The starting design is a helical minibinder of 77 residues that lays its first two helices, and the loop between them, against an ATP-grasp domain-containing protein from the Terrabacteria group.

Target: MSYKNTFILISEDSPVESAVIPMSRKEKATIASIEYELIYNNPYKYTQDDVQFQTYVIKNEIESDQLDELREQFFSKPKACFRASPLVKKYGWGIHYNEEGKVSIYEMNSRPYHQFLHSDETTILKGMRSKRK

Starting binder: GAAFLAVLYFYFRGYVDILASLSPATARRFLRRLASRARALRSISGFPSEDASDEEFRRFLRRVRRAAEEFERRYGR

The two are predicted to dock like this:
Amino acid sequence: MSYKNTFILISEDSPVESAVIPMSRKEKATIASIEYELIYNNPYKYTQDDVQFQTYVIKNEIESDQLDELREQFFSKPKACFRASPLVKKYGWGIHYNEEGKVSIYEMNSRPYHQFLHSDETTILKGMRSKRK
Amino acid sequence: GAAFLAVLYFYFRGYVDILASLSPATARRFLRRLASRARALRSISGFPSEDASDEEFRRFLRRVRRAAEEFERRYGR
Repeated sequence: MSYKNTFILISEDSPVESAVIPMSRKEKATIASIEYELIYNNPYKYTQDDVQFQTYVIKNEIESDQLDELREQFFSKPKACFRASPLVKKYGWGIHYNEEGKVSIYEMNSRPYHQFLHSDETTILKGMRSKRK
Repeated sequence: GAAFLAVLYFYFRGYVDILASLSPATARRFLRRLASRARALRSISGFPSEDASDEEFRRFLRRVRRAAEEFERRYGR
């Protein structure tokens, strides 16, 4: 269900010149801040599905003693891939999937970002545009 | 006791890794909001105060993880 050996570039209409760390508001975490913390603090620990489900749980403050069943229900409908993530669309972070489909993020303009972009062994995708045209 | 382990096993088994994956500030905020809605969670011995240091909070999470693993080993097979 996940890409492998793939690097998602920042979106063509990304509004930033360099990577920005998404900040939580005082009372409420945002999707971007949660994804950032899960991935940046845990490089290549989680798959895309893991991050999406954990973000859902954290963002919506889900209280359940049956998270495994909730996870199955959550994925009973299709989810957008990380081409739609605010990290690539708004904050300047490329997302890399390793051979196991586990993810890490890299700042635009960084050496690792450039190395993935020009790798012959890495599939390259672009982040989704935030606006048409 | 056994009641403490049962609360840890049933309530925290899905959350321990999530909380450990977040920054302490974000993890505390999330845990506090869960605790405001769950009486059983608030009754856990050693539940961190709002004034707890990041290190105290991380120690709490490790204690919860160890307790959940112990419960699972004893009763989960």

The binder's Ile18, Leu22 and Phe30 gather around the target's Ile58, while Tyr15 reaches the target loop at Ile62 and Ser64. On the polar side, binder Ser23 and Thr26 hydrogen-bond to target Glu37, and binder Arg33 and Arg37 pair with target Glu61. All structures here are computed predictions, and every effect is judged from the modelled interface rather than measured. Each trial makes swaps in the parent, the best binder so far.

The first trial puts valine in place of Ile18, serine in place of Leu22, asparagine in place of Ser23 and arginine in place of Glu69. Ile18 and Leu22 cover target Gln54, Leu38 and Ile58, Ser23 bonds to target Glu37, and Glu69 has no lasting contact. Computed binding goes down sharply. No reliable placement emerges, perhaps because the hydrophobic patch loses its close fit.

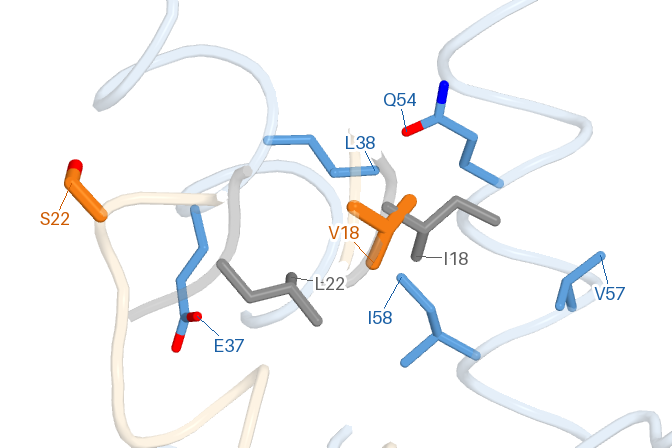
Ser22 and Val18 overlaid on the parent's pose near target Leu38, Gln54 and Ile58, with old side chains gray, new ones orange and target residues blue. In every panel, a dashed line is a polar contact in that particular model; the discussion ignores those that don't recur across predictions.

Next come tryptophan for Gly14, tyrosine for Leu22, aspartate for Arg29 and lysine for Arg37. Gly14 and Arg29 only graze the target, Leu22 meets its Leu38 and Ile58, and Arg37 pairs with its Glu61. The variant ranks far lower, with an uncertain position. Crowding is plausible, though no swap can be singled out.

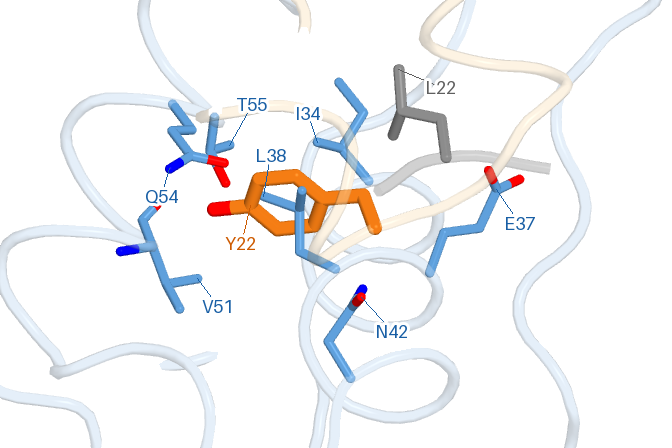
Tyr22 overlaid on the parent's pose among target Ile34, Leu38 and Gln54.

The third trial places phenylalanine at Tyr11 and proline at Ser45, neither of which steadily touches the target. The pair is computed to be strongly favorable and is carried forward. Phe11 now rests on target Ser64 and Asp65, and binder Arg29 gains a hydrogen bond to target Ser24. Shedding the hydroxyl may let the ring settle, although Pro45, still away from the target, could help by stiffening its loop.

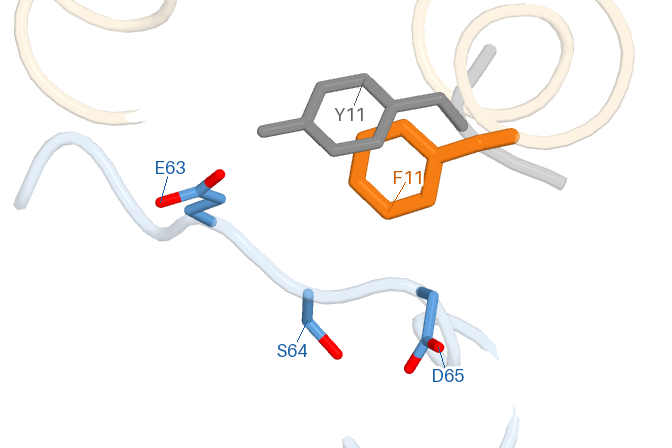
Phenylalanine in place of Tyr11, beside target Glu63, Ser64 and Asp65.

Glutamate then replaces Asp17, which brushes target Tyr46, and glutamine replaces Arg37, which bonds to the backbone of target Glu61. This is predicted to impair binding severely, leaving no dependable model of the complex. Losing positive charge beside an acidic surface may contribute.

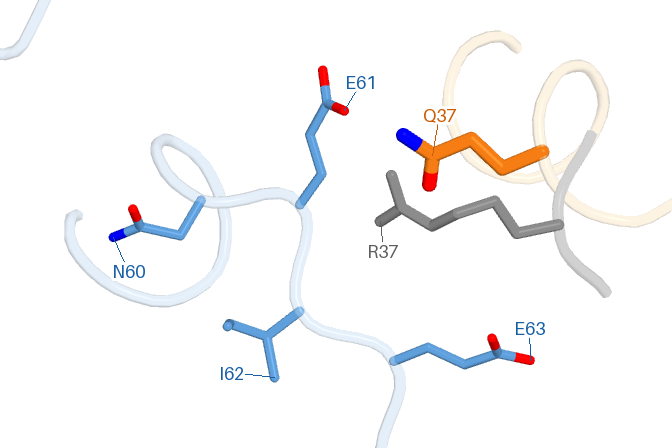
Gln37 overlaid on the parent's pose near target Glu61 and Glu63.

In the fifth trial, leucines replace Phe12 and Ile44, both without regular target contact. The design ranks higher and becomes the parent. Neither leucine engages the target, so the contacts leave the gain unexplained.

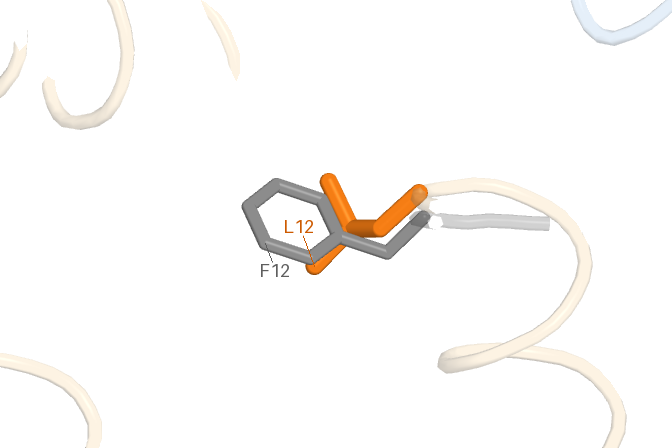
Leucine in place of Phe12, with no target residue near enough to draw.

Leucine in place of Pro24 and arginine in place of Ser36 alter two second-helix positions off the interface. Computed binding goes down. The new side chains also stay clear of the target, offering no direct explanation.

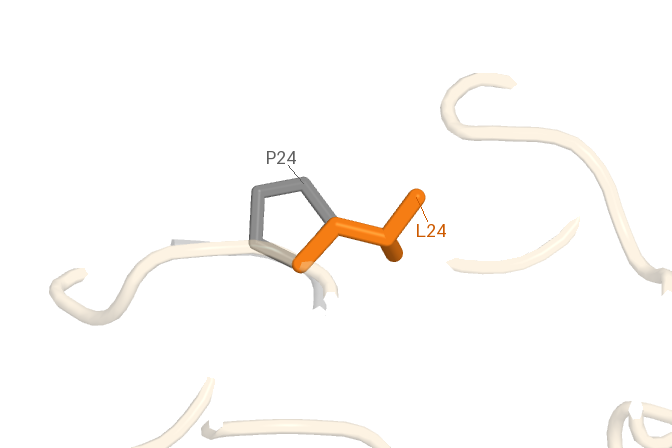
Leucine in place of Pro24, with no target residue within drawing range.

The seventh trial puts tryptophan at Tyr15 and tyrosine at Arg29. Tyr15 lies against target Val57 and Leu67 and bonds to the backbone of Ile62 and Ser64, while Arg29 engages target Ser24 and Lys26. The swaps are computed to be highly unfavorable, and the binder's placement becomes uncertain. Tryptophan probably cannot reproduce tyrosine's combination of ring fit and hydroxyl reach.

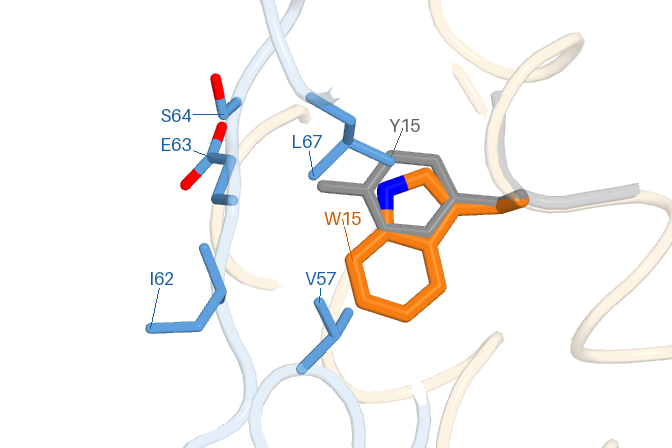
Trp15 overlaid on the parent's pose near target Val57, Ile62, Ser64 and Leu67.

Methionines next replace Ser23, which bonds to target Glu37 through backbone and side chain, and Leu34, which leans on target Glu63. The result ranks much lower. Met34 keeps its contact, but Met23 trades the side-chain bond for packing, and binder Phe30 loses target Val57. Serine's small hydroxyl likely suits both the carboxylate and the start of the binder's second helix.

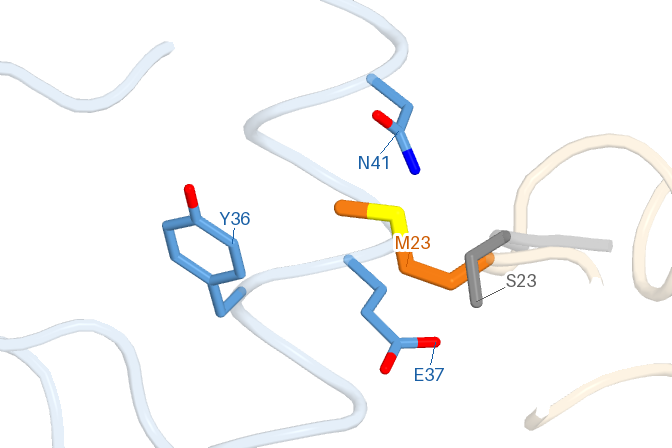
Methionine in place of Ser23, beside target Tyr36, Glu37 and Asn41.

The ninth trial has serine in place of Thr26, a partner of target Glu37, and tyrosine in place of Arg33, which pairs with target Glu61 and bonds to the Glu27 backbone. Computed binding falls steeply, with no trustworthy arrangement. Serine keeps a hydroxyl but tyrosine has no charge, making the missing salt bridge a reasonable suspect.

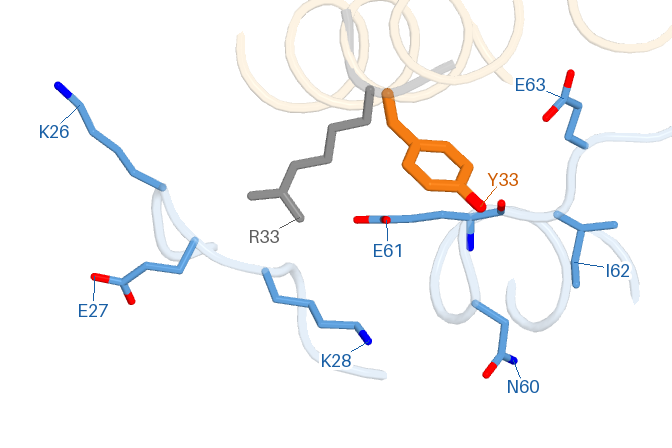
Tyr33 overlaid on the parent's pose near target Glu27 and Glu61.

Tyrosine now replaces Ser21, which bonds to target Asn42 and Tyr46, and arginine replaces Leu34, which sits against target Glu63. These are predicted to impair binding greatly, and no convincing complex forms. A ring may be too bulky for serine's niche.

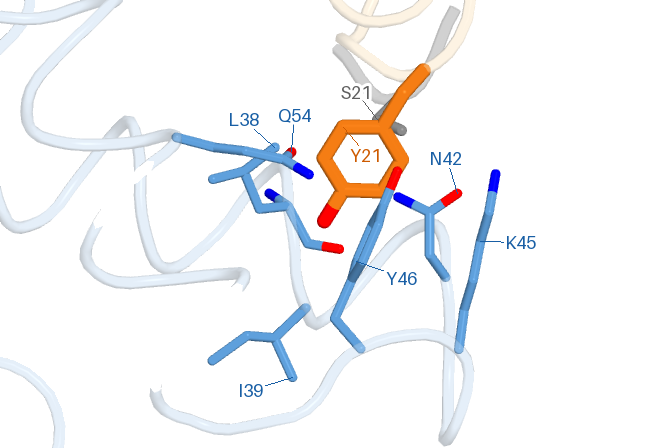
Tyr21 overlaid on the parent's pose among target Leu38, Asn42 and Tyr46.

The eleventh trial combines tyrosine for Ala6 and serine for Ala27 with leucine for Pro24 and arginine for Ser36, all positions without steady target contact. Computed binding goes up, and all four are kept. None touches the target, but binder Arg33 gains a salt bridge to target Glu27, while Thr26 stops packing on target Glu37. Since Leu24 and Arg36 ranked lower as a pair, Tyr6, Ser27 or both appear to turn the balance indirectly.

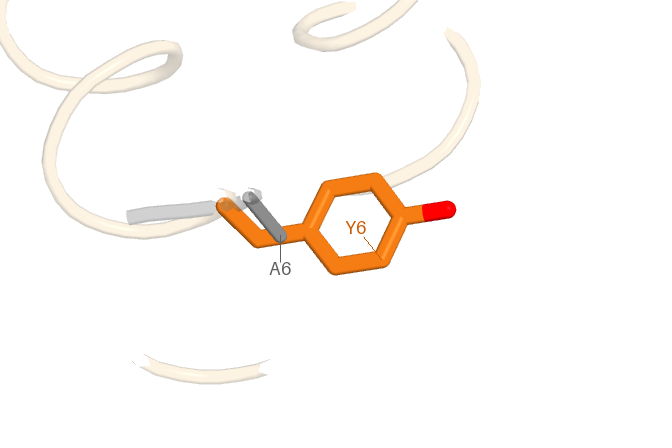
Tyrosine in place of Ala6, with no target residue close enough to show.

Isoleucine then replaces Tyr15, still bonded to the target loop, and asparagine replaces Arg33, now spanning target Glu27 and Glu61. The design ranks far lower, with no well-defined placement. Both replacements are shorter, and presumably neither can supply the old polar links.

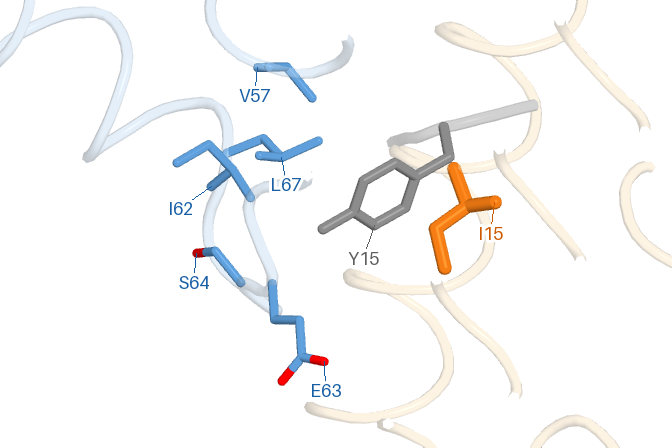
Ile15 overlaid on the parent's pose near target Val57, Ile62, Ser64 and Leu67.

The thirteenth trial brings alanine for Phe11, leucine for Ser23, methionine for Phe30 and lysine for Arg37. In order, the old residues meet target Ser64 and Asp65; Glu37; Val57, Ile58 and Glu61; and, faintly, Glu63. The set is computed to be very unfavorable, and its position is unresolved. Removing two rings and a hydroxyl probably weakens several footholds at once.

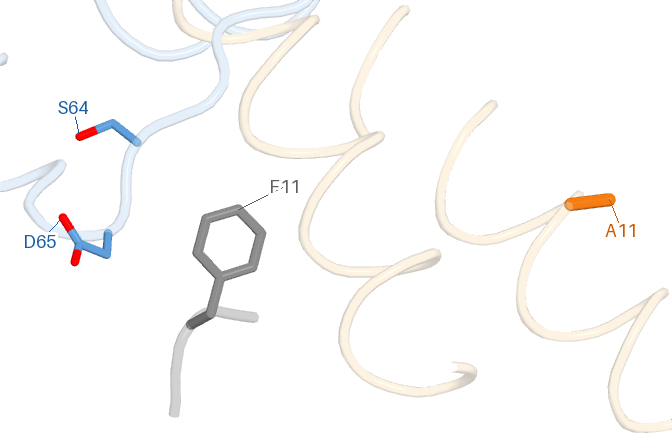
Ala11 overlaid on the parent's pose beside target Ser64 and Asp65.

Another trial puts arginine at Tyr15, valine at Ile18, serine at Ala40 and aspartate at Glu50. Tyr15 holds the target loop, Ile18 covers target Gln54 and Ile58, and the other two lie off the interface. Computed binding drops heavily, without a credible docked structure. The two interface swaps are the likelier causes.

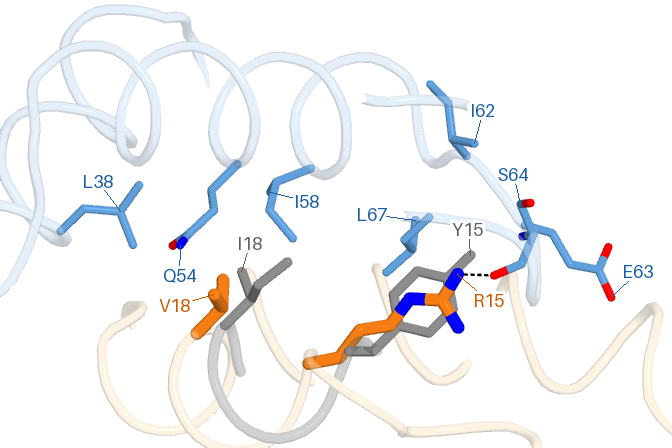
Arginine for Tyr15 and valine for Ile18, near target Gln54, Ile58, Ile62 and Leu67.

Proline in place of Asp17 and lysine in place of Arg37 change residues that only skim target Tyr46 and Glu63, respectively. The variant ranks much lower. Pro17 still skims Tyr46, and Lys37 even gains a salt bridge and backbone bond with target Glu61, so the contacts do not explain the drop. Proline may strain the first helix.

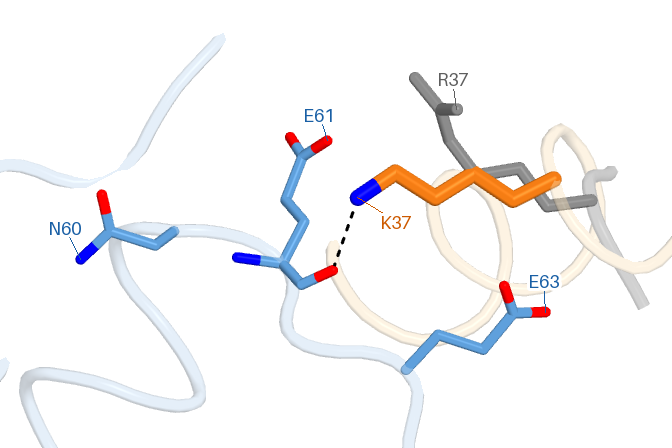
Lysine in place of Arg37, near target Asn60, Glu61 and Glu63.

In the sixteenth trial, arginines replace Tyr15 and Phe30, which both touch target Val57 and reach Leu67 and Ile58, respectively. This is predicted to impair binding badly, with no settled position for the binder. Charged groups likely suit these nonpolar contacts poorly, despite the acidic residues nearby.

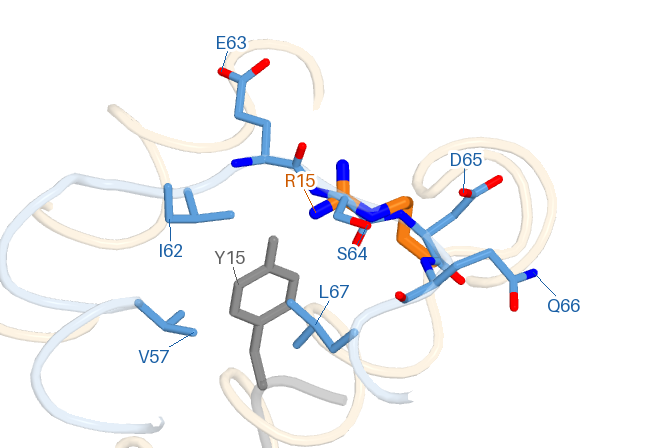
Arg15 overlaid on the parent's pose near target Val57, Ser64 and Leu67.

Leucine next replaces Phe11, on target Ser64 and Asp65, and aspartate replaces Leu34, on target Glu63. Computed binding goes far down. Leu11 merely brushes Asp65, Asp34 loses contact, and binder Phe30 leaves target Val57 and Glu61, although small contacts appear elsewhere. Reduced coverage and repulsion from Glu63 could both contribute.

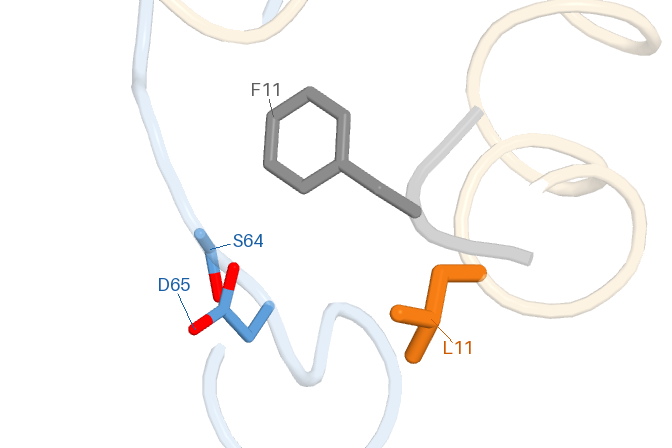
Leucine in place of Phe11, beside target Ser64 and Asp65.

The best design overall comes from the eleventh trial. It carries Tyr6, Phe11, Leu12, Leu24, Ser27, Arg36, Leu44 and Pro45, ranks far above the start, and has a confidently predicted interface.

Final binder: GAAFLYVLYFFLRGYVDILASLSLATSRRFLRRLARRARALRSLPGFPSEDASDEEFRRFLRRVRRAAEEFERRYGR

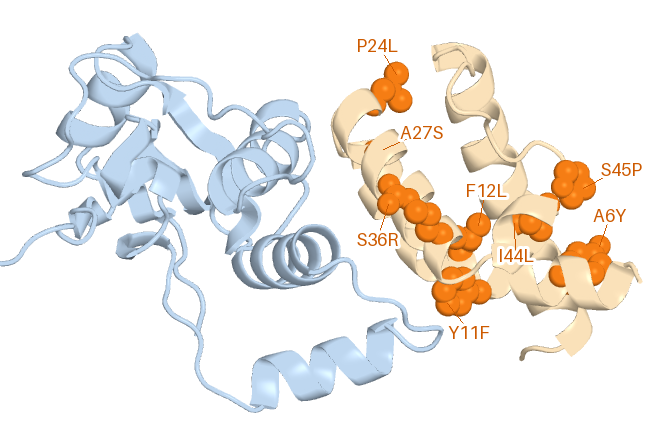
The whole final complex, with the target pale blue, the binder pale orange and side chains that differ from the start as orange spheres.

For this target, the predictions favor keeping the original core. Binder Ile18, Leu22 and Phe30 provide hydrophobic cover around target Ile58, and Leu34 rests on target Glu63. The target loop from Ile62 to Asp65 appears to want rings: tyrosine at binder position 15 for its backbone bonds, and phenylalanine at 11, with Arg13 also bonding to the Asp65 backbone. Small hydroxyl residues suit binder positions 21, 23 and 26, facing target Tyr46 and Glu37, and arginine at 33 spans target Glu27 and Glu61.

The predictions argue against resizing these side chains, putting charge on the hydrophobic positions, or placing proline inside the first helix. Every gain comes from positions that previously lacked steady target contact. Because swaps always come in groups, these preferences for individual residues remain inferences.